The target was a DUF192 domain-containing protein, or possibly a single domain of it. Its binding site was largely hydrophobic, formed by a short helix and the neighbouring loops.

Target sequence: MAATDLKLVHVDSGKVLAATLESPRTFIGAGIGLMFRRSLPTGHGMLIDHCNGIHMLFMNFPIDAVFLDRLDRVKKVYRRLPPWYGAVWLVWGAAKVVELPAGSTEGIDLKPGEQLEFASAR

Starting binder sequence: SPEEAFIKFLERAEKKGDKKLAKPLKLFLKWLFLNMDFDEEDAKKAKKIIKDGDDVSEIAKEFKKIIEKALKKELAQ

Predicted complex (target, then binder):
């Protein structure tokens, strides 16, 4: 798992969805994701490339999941996906997902088509 | 790393043999099998575990072998 130099911003509002993004280095690491962790700190997120579905097996906390297309536009947002029960089978047209602490998308209007930006973190 | 954390989890599962882990381990193995390419031998092992596996210690032991082999291949590239 490698920290990136990226943050995630909702372009229209300027709001920061994640100040710090992590990304798996391997496909197996992507499959493990946030499994076994006790929590994900506020302002942190995990970016998983080449992903159109997720599982919540072995998870200890709920998450918000933001699925994006190849142009980083919102395809679908799942809020407060529960551990174990919160599988997402297939999001048509998604090229990646960002996993965030539950509540991270609250109060931000993330409709399908909304543009996000992976910007350089300071 | 997440890979190391999972391998250590499998080692602990092999030793403890907690029967509650059989189904979740098989579900995760099935998910990996559907979403990545395993070589022919590991694919055979995965299918057998998913279909017939009921002993957590054996499931964890074999899952660890599959993961370590696949991870070594990924990191060599």
């Amino acid at each position: 798992m490698a920290a990136t130099d990226l943050k995630l911003v909702h372009v229209d509002s300027g709001k920061v969805l994640a100040a710090t993004l992590e990304s798996p280095r391997t496909f197996i690491g992507a499959g493990i994701g946030l499994m076994f962790r006790r929590s994900l700190p506020t302002g942190h997120g995990m970016l998983i490339d080449h992903c159109n579905g997720i599982h919540m097996l072995f998870m200890n906390f709920p998450i918000d999941a933001v699925f994006l297309d190849r142009l980083d536009r919102v395809k679908k947002v799942y809020r407060r996906l529960p551990p174990w029960y919160g599988a997402v089978w297939l999001v048509w047209g998604a090229a990646k997902v960002v996993e965030l602490p539950a509540g991270s998308t609250e109060g931000i209007d993330l409709k399908p088509g909304e543009q996000l930006e992976f910007a350089s973190a300071r | 790393s997440p890979e190391e954390a999972f391998i250590k989890f499998l080692e602990r599962a092999e030793k403890k043999g907690d029967k509650k882990l059989a189904k979740p381990l098989k579900l995760f193995l099935k998910w990996l099998f559907l979403n990545m390419d395993f070589d022919e031998e590991d694919a055979k092992k995965a299918k057998k575990i998913i279909k017939d596996g009921d002993d957590v210690s054996e499931i964890a032991k074999e899952f660890k072998k599959i993961i370590e082999k696949a991870l070594k291949k990924e990191l060599a590239q």

The starting binder laid Phe6, Phe9, Phe28 and Trp31 across a target surface that included Ile32, Met35, Phe36, His55 and Phe58, while its fourth helix met the target's Thr26, Phe27 and Ile28. All structures and binding effects described here were computed and would need experimental confirmation. Each design changed the running best, initially the starting binder, and was compared with it.

The first design changed phenylalanine 6 to methionine and leucine 75 to glycine, and the predicted effect on binding was negative. In the first helix, Phe6 had rested against the target's Ile32, Met35 and Phe36, whereas Leu75 only grazed its Thr26. The variant could not be placed reliably, so neither change could be singled out.

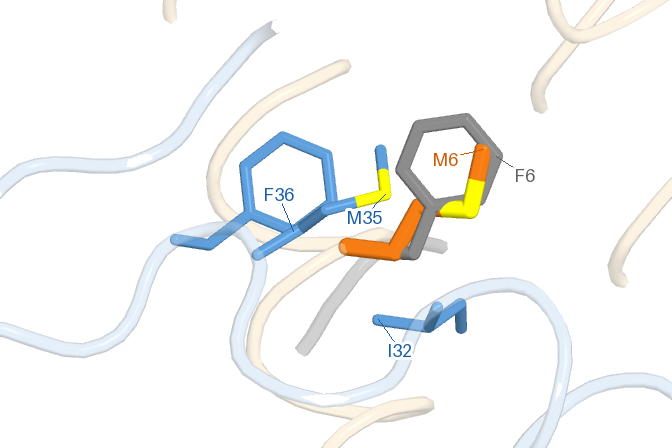
Phenylalanine 6 to methionine beside target Ile32, Met35 and Phe36, with the old side chain gray, the new one orange and the target blue. These views use one predicted model apiece and draw its polar contacts as dashes; the text goes by what most predictions agree on, which may be fewer bonds.

The asparagine 35 to arginine variant had a higher predicted affinity than the running best. Asn35, in the second helix, had scarcely reached the target's Phe27. The longer arginine hydrogen-bonded to the backbone of the target's Trp89, plausibly adding a polar anchor. This design became the running best.

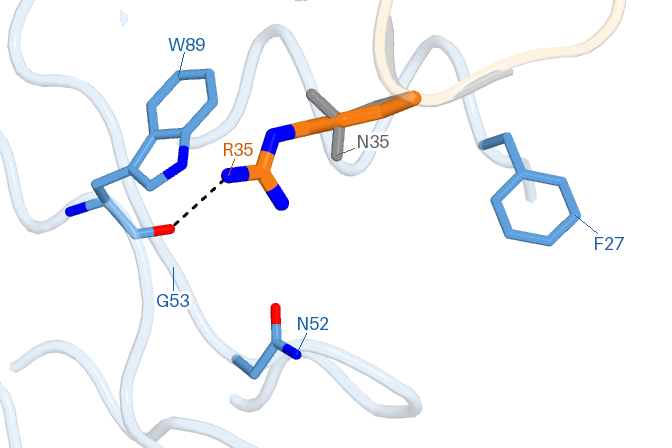
Asparagine 35 to arginine, with target Phe27, Asn52, Gly53 and Trp89.

Changing alanine 70 to leucine, in the fourth helix, loosened the binder's modelled hold. Both residues touched the target's Ile28. Despite some gains elsewhere, Arg35 lost its bond to Trp89 and Phe6 left the target's Met35, suggesting that the branched side chain shifted the binder.

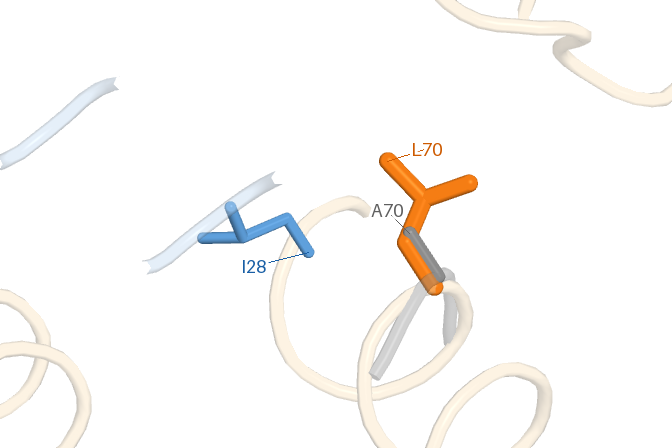
Alanine 70 to leucine, with target Ile28.

A design with phenylalanine 6 to tyrosine and isoleucine 67 to valine was expected to bind less avidly than the running best. Tyr6 kept the phenylalanine's partners, but the shorter Val67 hardly reached the target's Ile28, and the binder's Leu71 lost it too. Poorer burial of Ile28 was a possible cause, although the added hydroxyl could also have contributed.

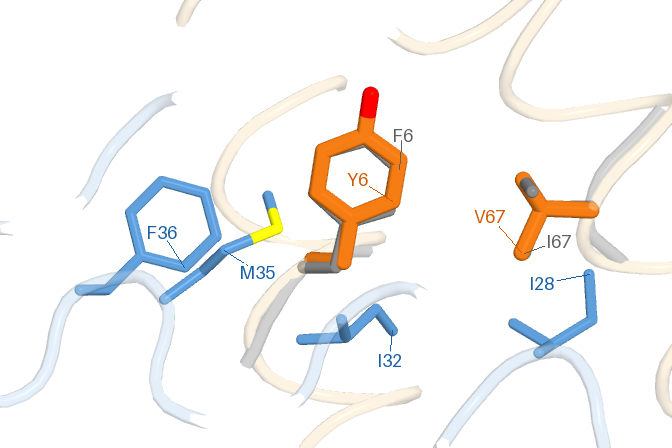
Phenylalanine 6 to tyrosine and isoleucine 67 to valine, with target Ile28, Ile32, Met35 and Phe36.

The computed effect of glutamate 3 to aspartate was negative. The shorter acid still hydrogen-bonded to the target's Thr26, but traded close contact with Gly29 for a bond to its backbone. Glutamate's extra methylene may have allowed a better fit.

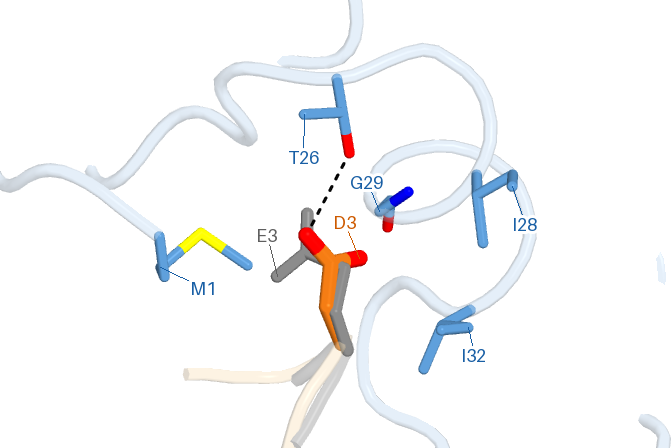
Glutamate 3 to aspartate, with target Thr26, Ile28 and Gly29.

With methionine 36 to glycine and aspartate 52 to glutamate, predicted affinity rose. Met36, in the loop after the second helix, had lain against the target's Phe27 and Ile28. Glycine gave up most of this contact, but the binder's Leu32, Arg35 and Phe38 now met Phe27, perhaps helped by a more flexible loop. Position 52 had no lasting target contact in either form. Both changes were carried forward.

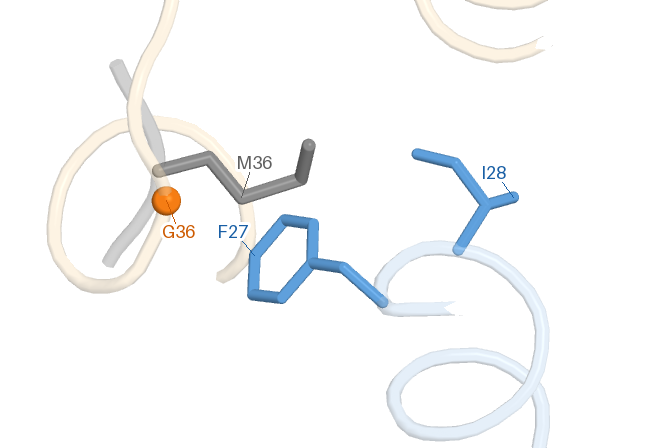
Methionine 36 to glycine, with target Phe27 and Ile28.

Leucine 29 to phenylalanine, together with phenylalanine 33 to leucine, gave a looser predicted hold. Neither position in the second helix engaged the target before or after. Nevertheless, Leu32 and Arg35 lost the target's Phe27, and Leu34 its Trp89, so altered packing within the binder may have disturbed the helix.

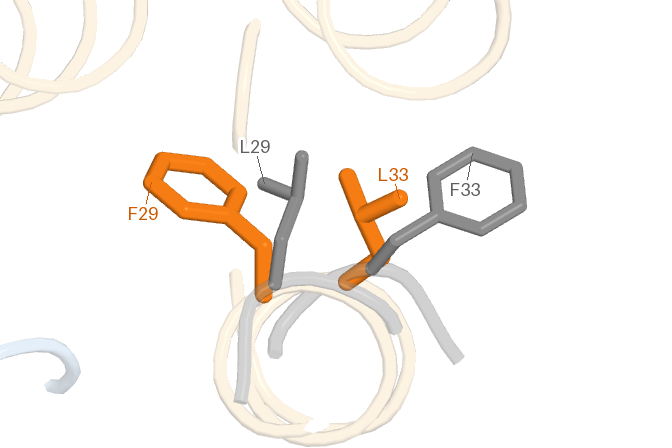
Leucine 29 to phenylalanine and phenylalanine 33 to leucine, with no target residue near enough to draw.

The variant with phenylalanine 9 to methionine and tryptophan 31 to phenylalanine was expected to bind much less avidly. Met9 retained the target's Phe36 and Phe58. Trp31 had by now spanned the target's Gly53, Ile54, His55 and Trp89, but the smaller ring reached only Ile54 and His55, and Arg35 lost a hydrogen bond to the target's Asn52. The broad indole seemed better suited to these loops.

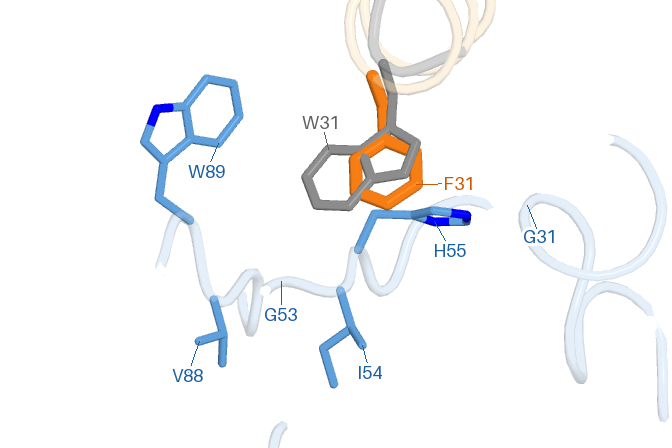
Tryptophan 31 to phenylalanine, with target Gly53, Ile54, His55 and Trp89.

Changing phenylalanine 6 to tryptophan and leucine 25 to glutamine had a strongly negative predicted effect. No dependable binding arrangement emerged. Tryptophan may have crowded the target's Ile32, Met35 and Phe36, or polar glutamine may have been a poor partner for its Phe58, which Leu25 had covered.

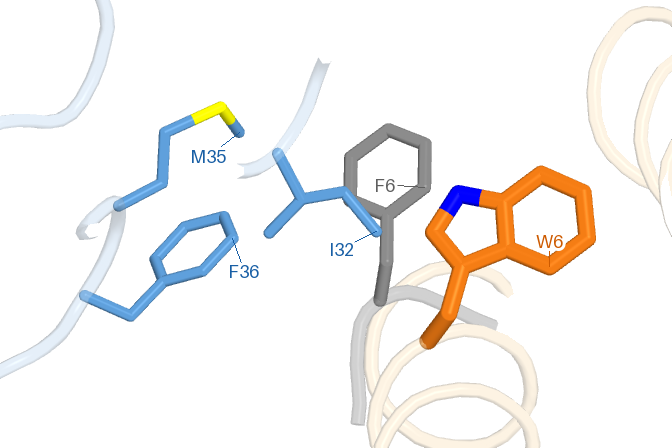
Phenylalanine 6 to tryptophan, laid onto the earlier design's pose, with target Ile32, Met35 and Phe36.

For glutamate 3 to leucine with phenylalanine 28 to valine, the computed affinity was far lower. Leu3 touched the target's Ile28 and Gly29 but could not hydrogen-bond to Thr26. Val28 kept the target's Met35 and moved toward Leu57 and Phe58, abandoning Gly31, Ile32 and His55. Valine was probably too small for this central position, although both losses may have mattered.

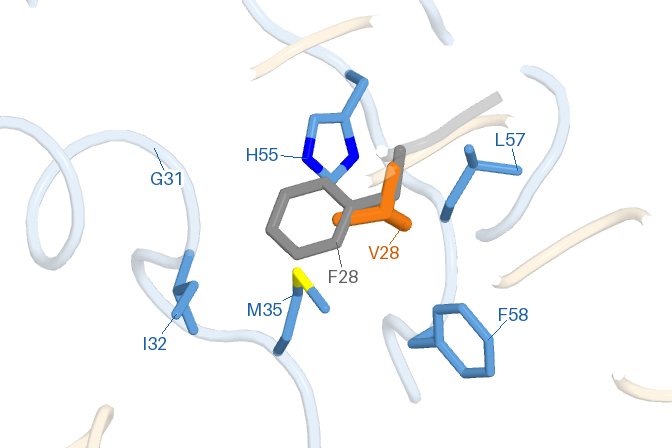
Phenylalanine 28 to valine, with target Gly31, Ile32, Met35, His55, Leu57 and Phe58.

Proline 2 to lysine with phenylalanine 9 to tyrosine left the modelled hold neither tighter nor looser. Lys2 kept the target's Ile32, lost Met1 and bonded to the backbone of Gly33, but repulsion from the target's Arg37 may have offset that bond. Tyr9 preserved the contacts with Phe36 and Phe58. The running best was retained.

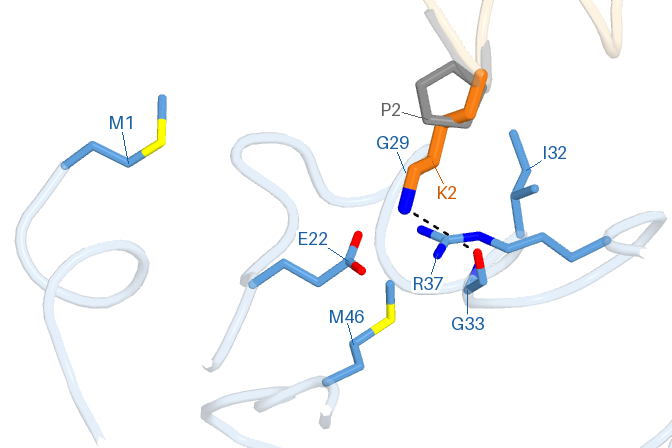
Proline 2 to lysine, with target Met1, Ile32, Gly33 and Arg37.

A design with proline 24 to tryptophan and tryptophan 31 to tyrosine was predicted to bind far less avidly. Trp24 kept the target's Trp84 but exchanged Phe58 for Leu57. Tyr31 met the target's Gly31 and His55 and bonded to the Gly53 backbone, yet lost Ile54 and Trp89. Again, a smaller ring appeared unable to replace the indole, though bulk at position 24 may also have been costly.

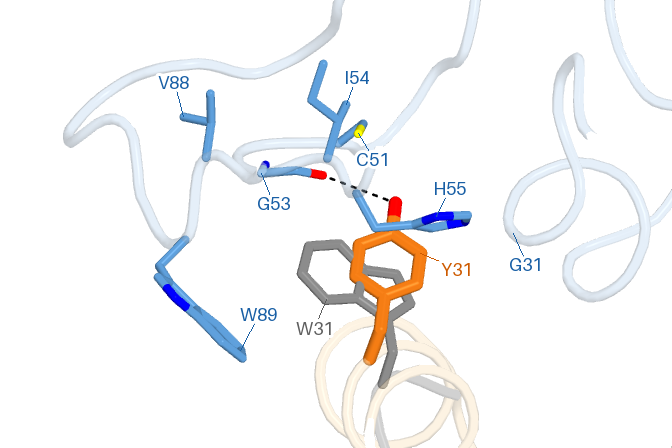
Tryptophan 31 to tyrosine, with target Gly31, Gly53, Ile54, His55 and Trp89.

The modelled effect of glycine 53 to serine with alanine 70 to methionine was positive. The binder's loop position 53 stayed clear of the target. Ala70 no longer had a steady partner, whereas Met70 reached the target's Phe27 as Arg35 and Phe38 withdrew from it. Long, unbranched methionine may have fitted where leucine had not, although the surrounding design now differed and serine's role was unresolved. Both changes were kept.

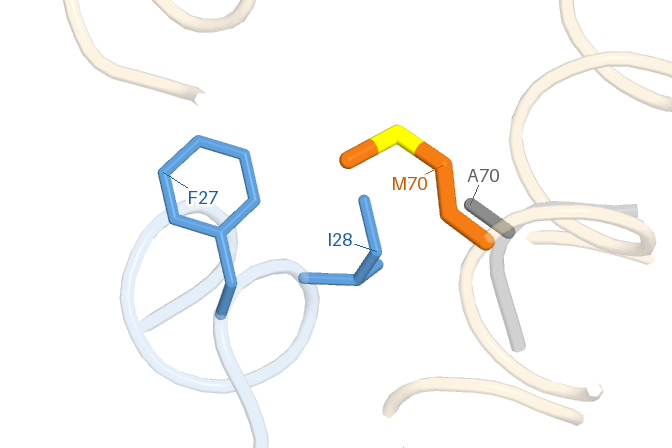
Alanine 70 to methionine, with target Phe27 and Ile28.

Predicted affinity fell sharply with proline 24 to valine and phenylalanine 28 to tyrosine. Val24 kept the target's Phe58 and Trp84, but the binder's Leu25 lost Phe58. Tyr28 hydrogen-bonded to the backbone of the target's Gly31 and Ile32 while giving up nonpolar contact with Ile32. Those bonds may not have repaid the cost of burying a hydroxyl.

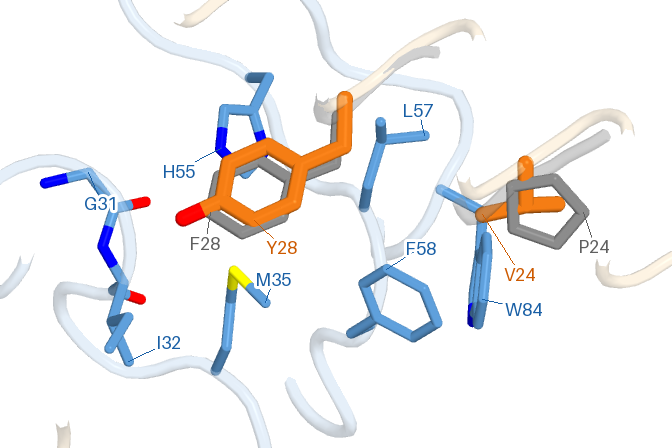
Phenylalanine 28 to tyrosine and proline 24 to valine, with target Gly31, Ile32, Met35, His55, Phe58 and Trp84.

Arginine 35 to threonine with glycine 36 to asparagine greatly loosened the computed hold. The variant's position on the target was uncertain. Threonine was presumably too short to reproduce arginine's bonds to the target's Asn52 and Trp89, and asparagine may have restricted the loop beside its Phe27.

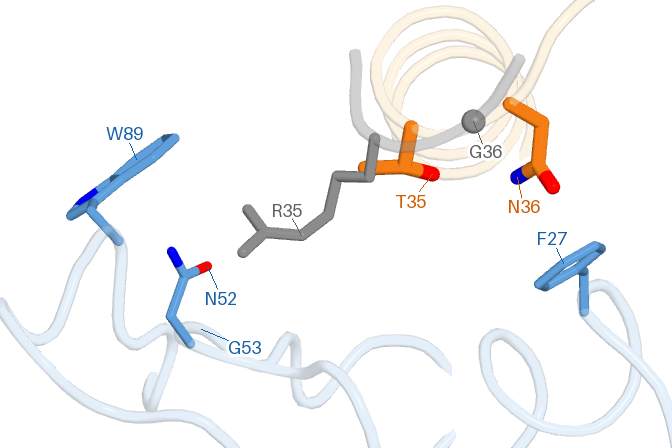
Arginine 35 to threonine and glycine 36 to asparagine, with target Phe27, Asn52, Gly53 and Trp89.

The variant with phenylalanine 6 to methionine and glutamate 74 to isoleucine was expected to bind much less avidly. Met6 retained the target's Ile32 and Phe36 but missed Met35. Ile74 still touched the target's Thr26 but lacked glutamate's hydrogen bond to the Phe27 backbone. Either loss could have contributed.

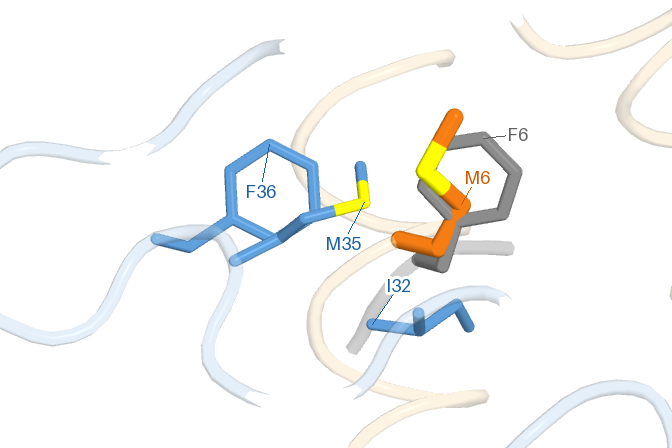
Phenylalanine 6 to methionine, with target Ile32, Met35 and Phe36.

Changing leucine 21 to tyrosine and proline 24 to valine had a negative predicted effect. Tyr21 lay against the target's Phe58, which leucine had only brushed. Val24 added the target's Leu57 to Phe58 and Trp84, while the binder's Leu27 lost Leu57. These contacts did not clearly explain the decline.

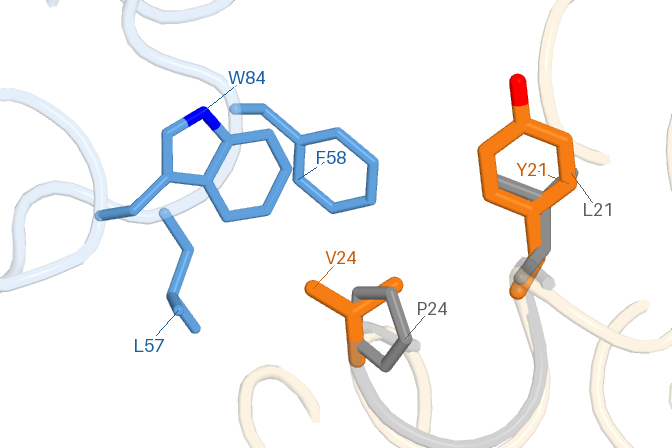
Proline 24 to valine and leucine 21 to tyrosine, with target Leu57, Phe58 and Trp84.

The best design overall thus carried Arg35, Gly36, Glu52, Ser53 and Met70. It had a confidently modelled interface and was predicted to bind far better than the starting binder.

Final binder sequence: SPEEAFIKFLERAEKKGDKKLAKPLKLFLKWLFLRGDFDEEDAKKAKKIIKESDDVSEIAKEFKKIIEKMLKKELAQ

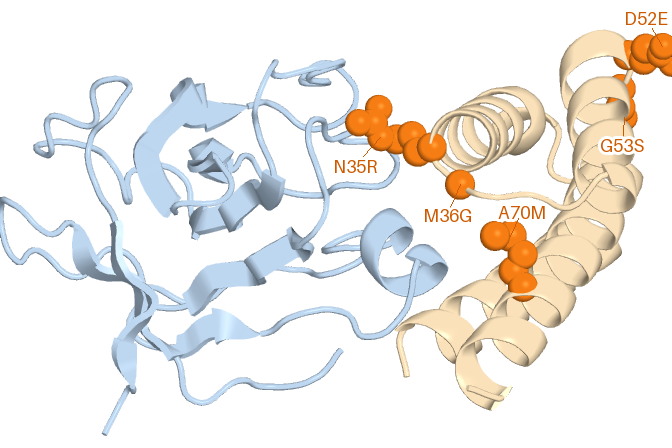
The final complex, with the target pale blue, the binder pale orange and side chains differing from the start as orange spheres.

Taken together, the predictions favored a hydrophobic centre on the binder: Phe6 and Phe28 over the target's Ile32 and Met35, an aromatic ring at position 9 against Phe36 and Phe58, and Trp31 across Gly53 to His55 and Trp89. Pro24 and Leu25 covered the target's Phe58, while Leu32, Ile67, Met70 and Leu71 surrounded its Phe27 and Ile28, with glycine at position 36. At the edges, long polar side chains were favored: Arg35 for the target's Asn52 and Trp89 backbone, Glu3 for Thr26, and Glu74 for the Phe27 backbone.

The predictions argued against shortening these polar residues or making them nonpolar, shrinking Trp31, replacing Phe6, Pro24 or Phe28, and placing leucine at position 70. Only the changes to Arg35, Leu70 and Asp3 were tested alone, so the remaining preferences were inferred from paired changes.